The site on this phosphopantetheine-binding protein from Haliscomenobacter posed a problem of mixed chemistry. Greasy side chains lay among acidic and polar ones, across a helical face and an adjoining loop, so a binder had to cover hydrocarbon without stranding charges.

Target sequence: MAKKSKWTAEDRIIELIAWELNIPSSRINPHTDLVDDLYLDSVDKDLLIAKLESQFGVFLNQEQAAKIDTVRDASYFLQQNAA

Starting 94-residue minibinder: MDEEEKDFIFAQRLFLVFKKVKETEKDKKVRKSKLKSIKERFKGSSPFINELLDKIDVDDDDDEEGILEFLKKLAPGSPVILELFEQFLKELNQ

This is the structural model for those sequences.
């Protein structure tokens, strides 16, 4: 079983995505592509990123949001801008 | 960041998503159905989000000004919200 004593921003993002999409978190890892692996269209992807922005207290610009393809991308930009 | 500030972030982004759907989905019936589906999905999220959703008119392309006024009323009350609103205006004007 996965270790629970050390939660990262990626772990939080995975749980949030799993909750929003109503899928098991075990289907999601840092390399998961939001479009190609989770089958989100452009609007669904924007809405998912919007929920993540809200939870992290961040409002990404268009250039930053456009670079988010994977869970790891999301973690990078959300952490970079949350401080 | 408190729940009001998080709601403000989501509200701003949600508005931009609605604007994108109105601008990119040319079939009026499909557009209306999609906007309604999104409104239904987020109805009940919070009193603030519900009020935003009520201001979005699925049949009217001219709801932007009213929604901007709604968001603008909160901006002067908090430095954090004011900064978020200024960032939002940059995205809106692109």
């Amino acid at each position: 079983m996965a270790k629970k004593s050390k939660w990262t921003a990626e772990d939080r993002i995975i749980e949030l995505i799993a909750w929003e999409l109503n899928i098991p978190s075990s289907r999601i890892n840092p390399h998961t592509d939001l479009v190609d692996d989770l089958y989100l269209d452009s609007v669904d992807k924007d809405l998912l990123i919007a929920k993540l922005e809200s939870q992290f207290g961040v409002f990404l610009n268009q250039e930053q949001a456009a670079k988010i393809d994977t869970v790891r991308d999301a973690s990078y930009f959300l952490q970079q801008n949350a401080a | 960041m408190d729940e009001e500030e998080k709601d403000f972030i989501f509200a701003q982004r949600l508005f931009l998503v609605f604007k994108k759907v109105k601008e990119t989905e040319k079939d009026k019936k499909v557009r209306k159905s999609k906007l309604k589906s999104i409104k239904e999905r987020f109805k009940g999220s919070s009193p603030f989000i519900n009020e935003l959703l009520d201001k979005i008119d699925v049949d009217d392309d001219d709801d932007e000004e009213g929604i901007l006024e709604f968001l603008k009323k909160l901006a002067p009350g908090s430095p954090v919200i004011l900064e978020l609103f200024e960032q939002f205006l940059k995205e809106l004007n692109q």

Structures and binding effects alike came from computation, not experiment. Each candidate was built on, and compared with, the best design so far, called the parent. Substitutions always refer to the binder.

## Candidate 1: I9A and K20H

Binder I9 rested against target E53, S54, G57 and V58, while binder K20 hydrogen-bonded to target S42 and formed a salt bridge with D46. Together, I9A and K20H were predicted to make binding far worse. No reliable complex emerged, and the pair was dropped. Alanine offers less packing surface and histidine is shorter than lysine and mostly uncharged, so either could have been responsible.

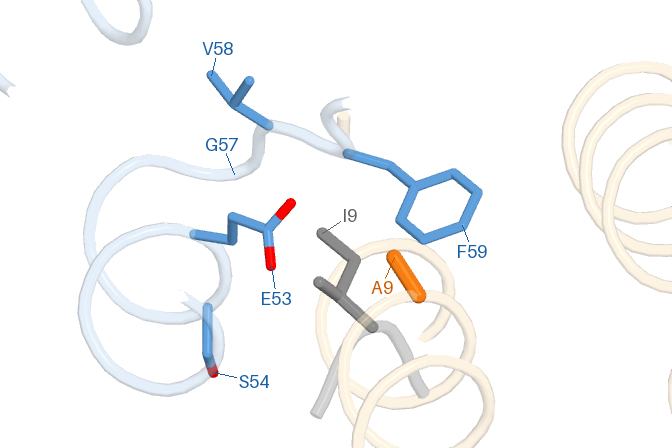
I9A beside target E53, S54, G57, V58 and F59, with the old side chain gray, the new one orange and target residues blue. In every panel, a dashed line is a polar contact in that particular model; the text goes by what most predictions agree on, which may be fewer bonds.

## Candidate 2: L14F and Q87L

Binder L14 only grazed target L47, as Q87 did target F59. The computed effect of L14F with Q87L on binding was detrimental. Both new side chains packed against those partners, and binder V17 reached target D46. The added contacts did not explain the decline, and neither substitution was kept.

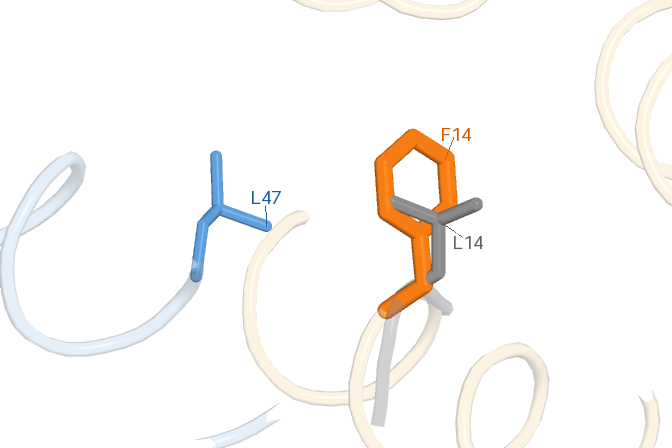
L14F beside target L47.

## Candidate 3: Q87K

Binder Q87, in helix 5, had only glancing contact with target F59. Q87K was predicted to strengthen binding, and it became the parent. The lysine packed against F59, probably because its long methylene chain could lie on the ring while its charged tip stayed hydrated.

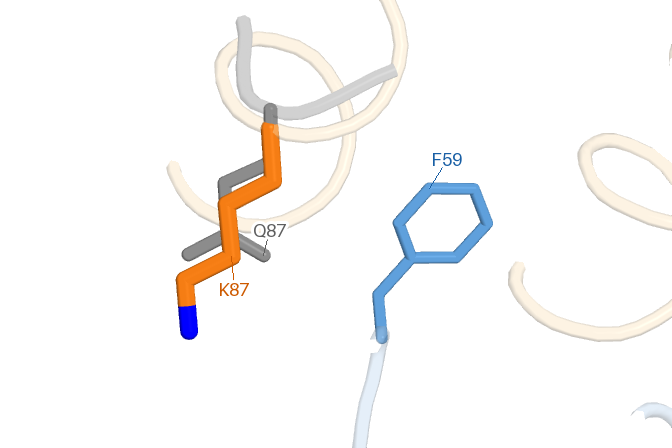
Q87K beside target F59.

## Candidate 4: K87N

Binder K87 lay against target F59. The short version for K87N: likely much worse binding, so lysine stayed. Asparagine scarcely met the ring, suggesting that a short polar side chain lacked the reach and hydrocarbon surface to cover it.

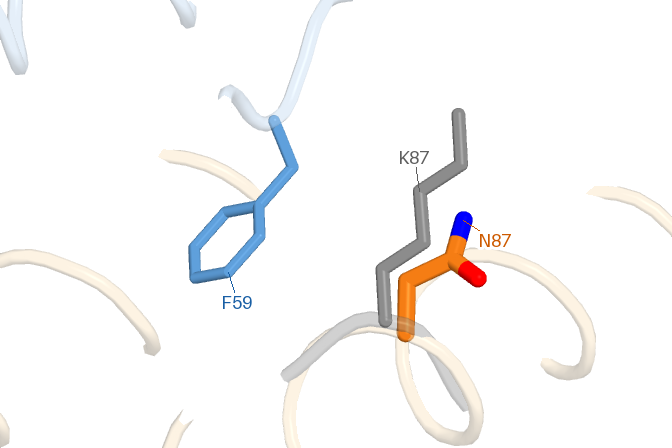
K87N beside target F59.

## Candidate 5: L16W

In the parent, binder L16 also packed against target F59. L16W made modelled binding far worse and was discarded. The tryptophan only brushed target F59 and Q62. Despite small gains elsewhere, binder K87 and E91 lost their packing on F59, and binder F42 left target K51. The bulky indole may have disrupted the arrangement around F59.

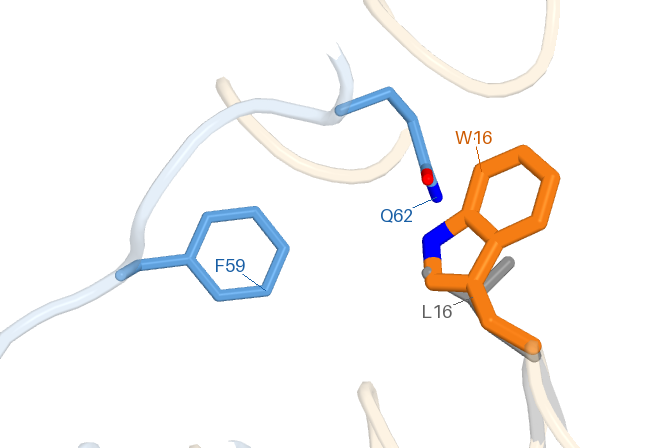
L16W beside target F59 and Q62.

## Candidate 6: Q94M

Q94, the binder's last residue, skimmed target Q62. The predicted effect of Q94M was essentially neutral, and the parent stood. Methionine made equally little contact, as might be expected of a loose chain end.

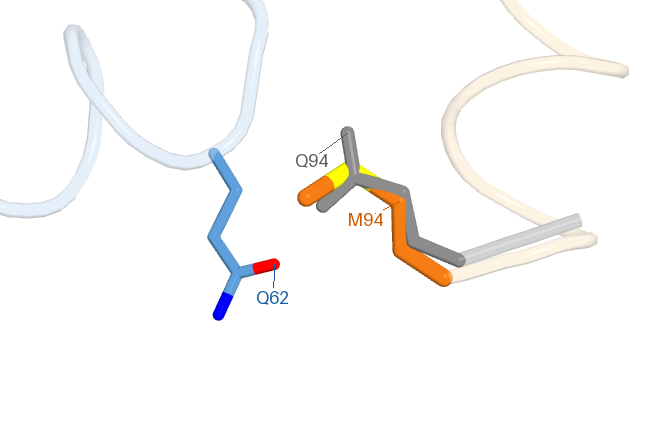
Q94M beside target Q62.

## Candidate 7: Q12L and V17I

Binder Q12 packed against target F59, and V17 against target L47. Q12L with V17I was predicted to strengthen binding, and both were carried forward. L12 kept the F59 contact, I17 touched target D46 as well as L47, and binder I9 picked up target V58. Leucine plausibly suited the aromatic ring better than an amide, and isoleucine's extra carbon may have filled a gap, but neither was tested alone.

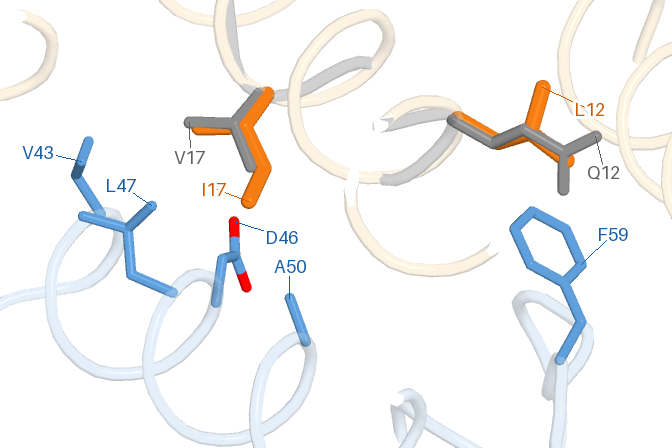
Q12L and V17I with target V43, D46, L47, A50 and F59.

## Candidate 8: V21T

Binder V21 sat against target V43. The short version for V21T: likely no change, and it was not adopted. Threonine kept only a trace of that contact, and binder K20 lost its hydrogen bond to target S42. Neither interaction appeared to contribute much.

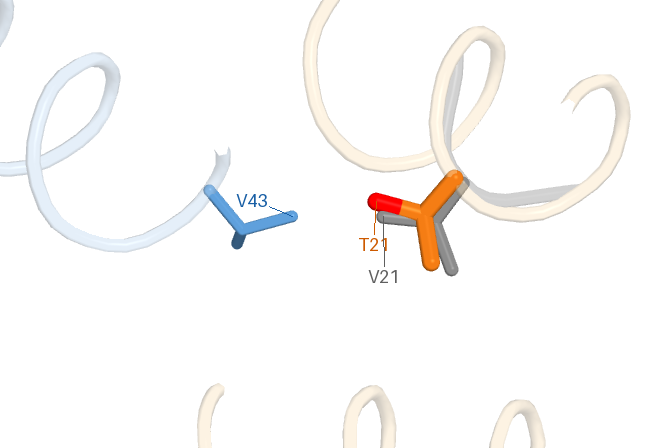
V21T beside target V43.

## Candidate 9: E5K and V80E

Neither binder E5 nor V80 had a consistent partner on the target. With E5K and V80E, modelled binding was about the same, so the parent remained. K5 reached target G57, while E80 still made no steady contact. These peripheral positions seemed tolerant of changes in charge, although opposing effects could have cancelled.

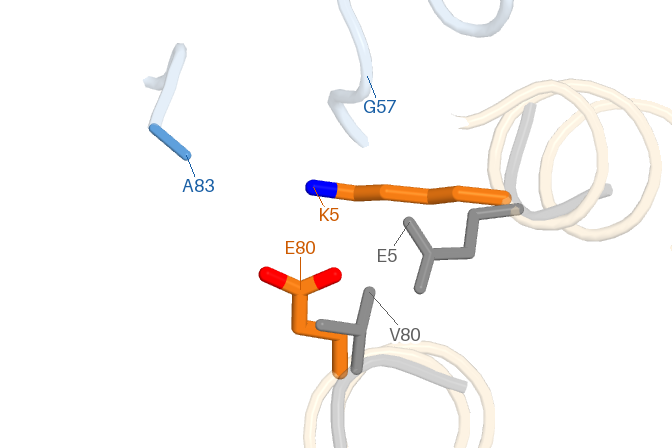
E5K and V80E with target G57 and A83.

## Candidate 10: I38V

Binder I38, in helix 2, packed against target L47. The computed effect of I38V was detrimental, and isoleucine was retained. Valine still touched L47, but with one carbon fewer it probably fitted less snugly. Binder K20 also lost its bond to target S42, though the same loss had been tolerated with V21T.

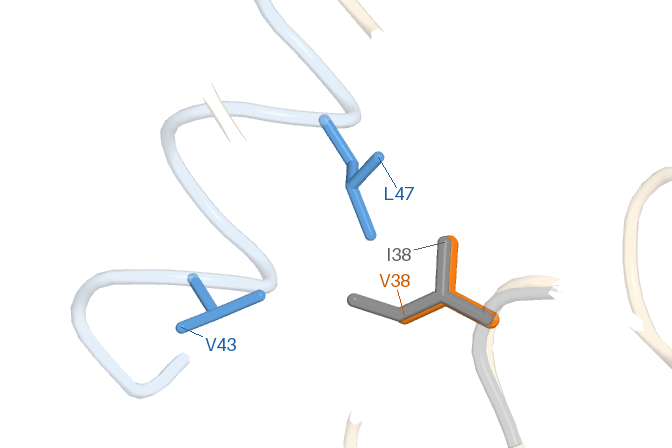
I38V beside target V43 and L47.

## Candidate 11: I17M

Binder I17 contacted target D46 and L47. I17M was predicted to weaken binding greatly and was set aside. Methionine kept both partners and added target V43, while binder F10 gained target S54 and binder R41 paired with target D44. However, binder I9 slipped off target E53 and V58, and the bond from binder K20 to target S42 disappeared. The longer, more flexible side chain may have shifted how helix 1 was seated.

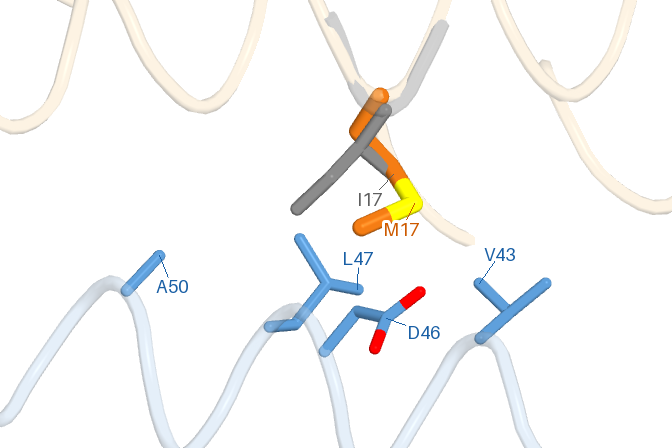
I17M with target V43, D46, L47 and A50.

## Candidate 12: R13L and E91S

Binder R13 packed against target A50 and F59, formed a salt bridge with E53 and hydrogen-bonded to the L60 backbone. Binder E91 contacted target F59, N61 and Q62, with a hydrogen bond to the Q62 backbone. The short version for R13L with E91S: likely worse binding, so neither was kept.

L13 packed against target A50, E53 and F59 but could form neither polar link, and S91 lost steady contact altogether. Contacts of binder K6 and I9 also shifted. The missing polar interactions were a plausible cause, though the cost could not be divided between the two positions.

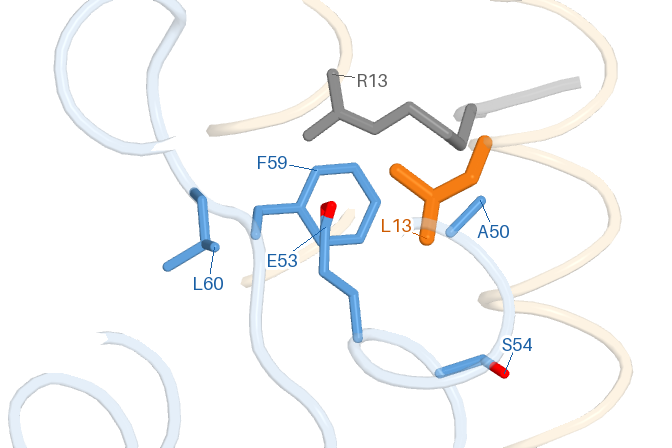
R13L with target A50, E53, S54, F59 and L60.

## Candidate 13: V21A

The parent's V21 leaned on target V43. V21A left modelled binding about the same and was not taken up. Alanine had no lasting target contact, and binder K20 again let go of target S42. As with threonine, this suggested that position 21 bore little load.

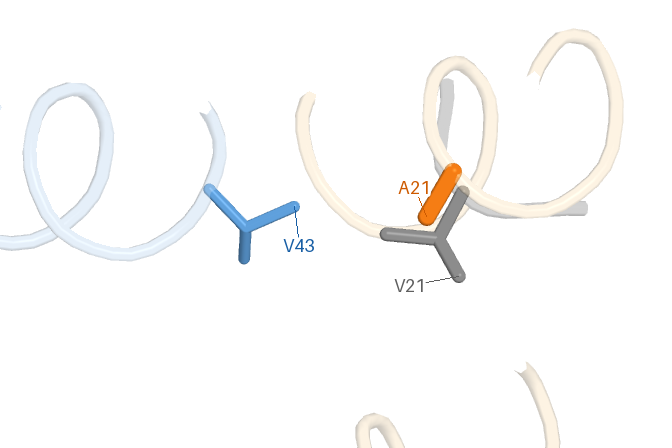
V21A beside target V43.

## Candidate 14: R13N and F88V

Binder R13 tied together target A50, E53, F59 and L60, while binder F88 packed against F59. The predicted effect of R13N with F88V was strongly detrimental, and the parent was unchanged. N13 kept the packing and hydrogen-bonded to E53, but lacked the salt bridge and the L60 bond. V88 still touched F59, which gained binder L16 and L84 as neighbors but lost K87. The lost charge, the smaller side chain at 88, or both could have mattered.

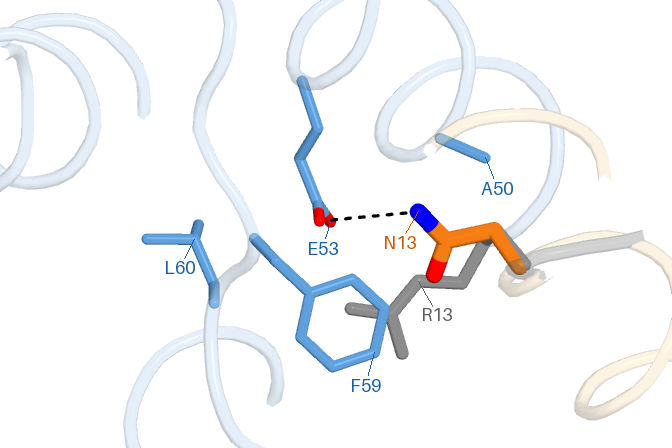
R13N with target A50, E53, F59 and L60.

## Candidate 15: R13F and I17L

Binder R13 held its polar links to target E53 and L60, and one helical turn away I17 met target D46 and L47. R13F with I17L was predicted to weaken binding severely, and both were dropped. There was no trustworthy pose from which to read contacts. Phenylalanine cannot supply arginine's charge or hydrogen bonds, and leucine branches differently from isoleucine, so either might have spoiled the fit.

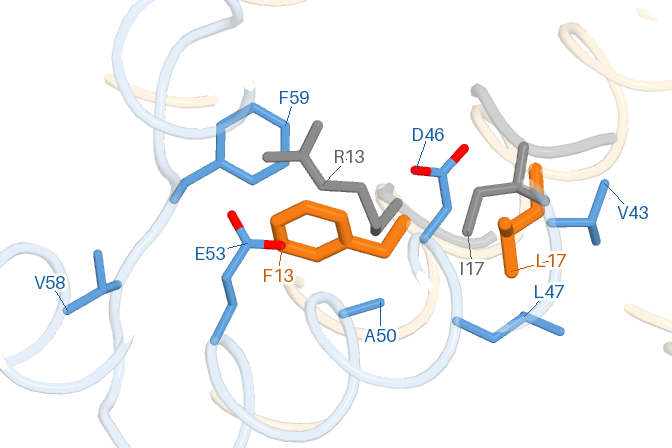
R13F and I17L laid onto the parent's pose, with target V43, D46, L47, A50, E53, V58 and F59.

## Candidate 16: I17V and K87Q

Binder I17 touched target D46 and L47, and K87 lay on target F59. The short version for I17V with K87Q, both returns to the starting residues: likely worse binding. The parent stayed. V17 reached only L47, and Q87 again just grazed F59. This agreed with the earlier benefit of lysine, but did not establish a separate contribution from I17.

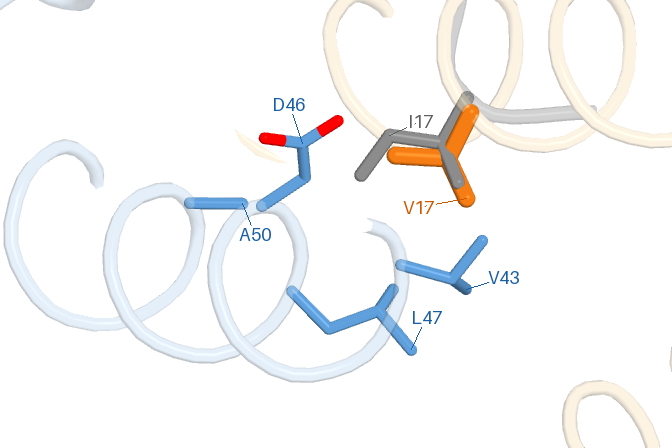
I17V with target V43, D46, L47 and A50.

## Candidate 17: I9F and I38V

Binder I9 nestled against target E53, S54, G57 and V58, and I38 against target L47. I9F with I38V made modelled binding far worse, and the pair was discarded. V38 still met L47, and F9 added target F59 to its partners, but binder L12 lost F59 and binder K6 traded target S54 for Q55. I38V alone had caused a smaller predicted decline, so the phenyl ring probably added a penalty by crowding its neighbors.

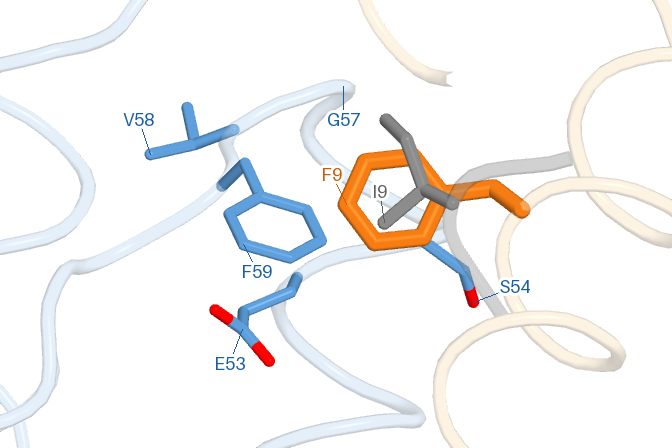
I9F with target E53, S54, G57, V58 and F59.

## The resulting design

The best design was candidate 7, carrying Q12L, V17I and Q87K. It had a confidently modelled interface and was predicted to bind far better than the start.

Final sequence: MDEEEKDFIFALRLFLIFKKVKETEKDKKVRKSKLKSIKERFKGSSPFINELLDKIDVDDDDDEEGILEFLKKLAPGSPVILELFEKFLKELNQ

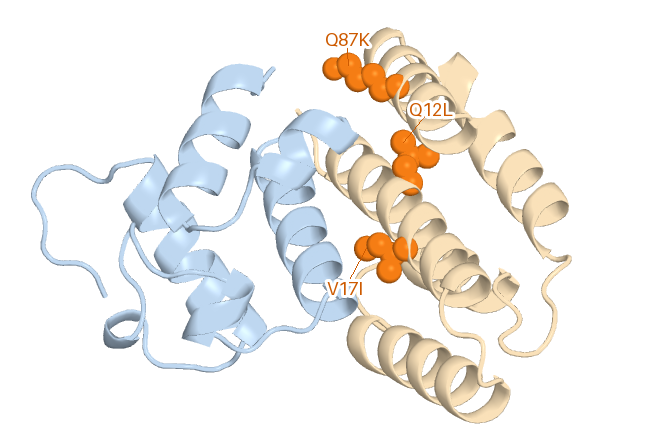
The final complex, with the target pale blue, the binder pale orange and the side chains that differ from the start as orange spheres.

The predictions favored covering two hydrophobic target residues with closely fitted side chains. Around target F59 sat binder L12, R13, K87, F88 and E91, with the clearest evidence for a long lysine over a shorter amide at 87. Around target L47 sat binder I17, I38 and F42, where isoleucine beat methionine at 17 and valine at 38. A medium-sized aliphatic residue at binder position 9 appeared to suit the stretch from target E53 to V58.

The favored designs also kept polar partners: binder R13 for target E53 and the L60 backbone, K20 for target D46, and E91 for the Q62 backbone. These were only changed in paired substitutions, so their individual worth remained uncertain. Binder positions 21 and 94, and probably 5 and 80, offered more freedom. The predictions argued against bulky aromatics at 16 and probably 9, against stripping the charge from 13, and against assuming that extra contacts meant a better fit.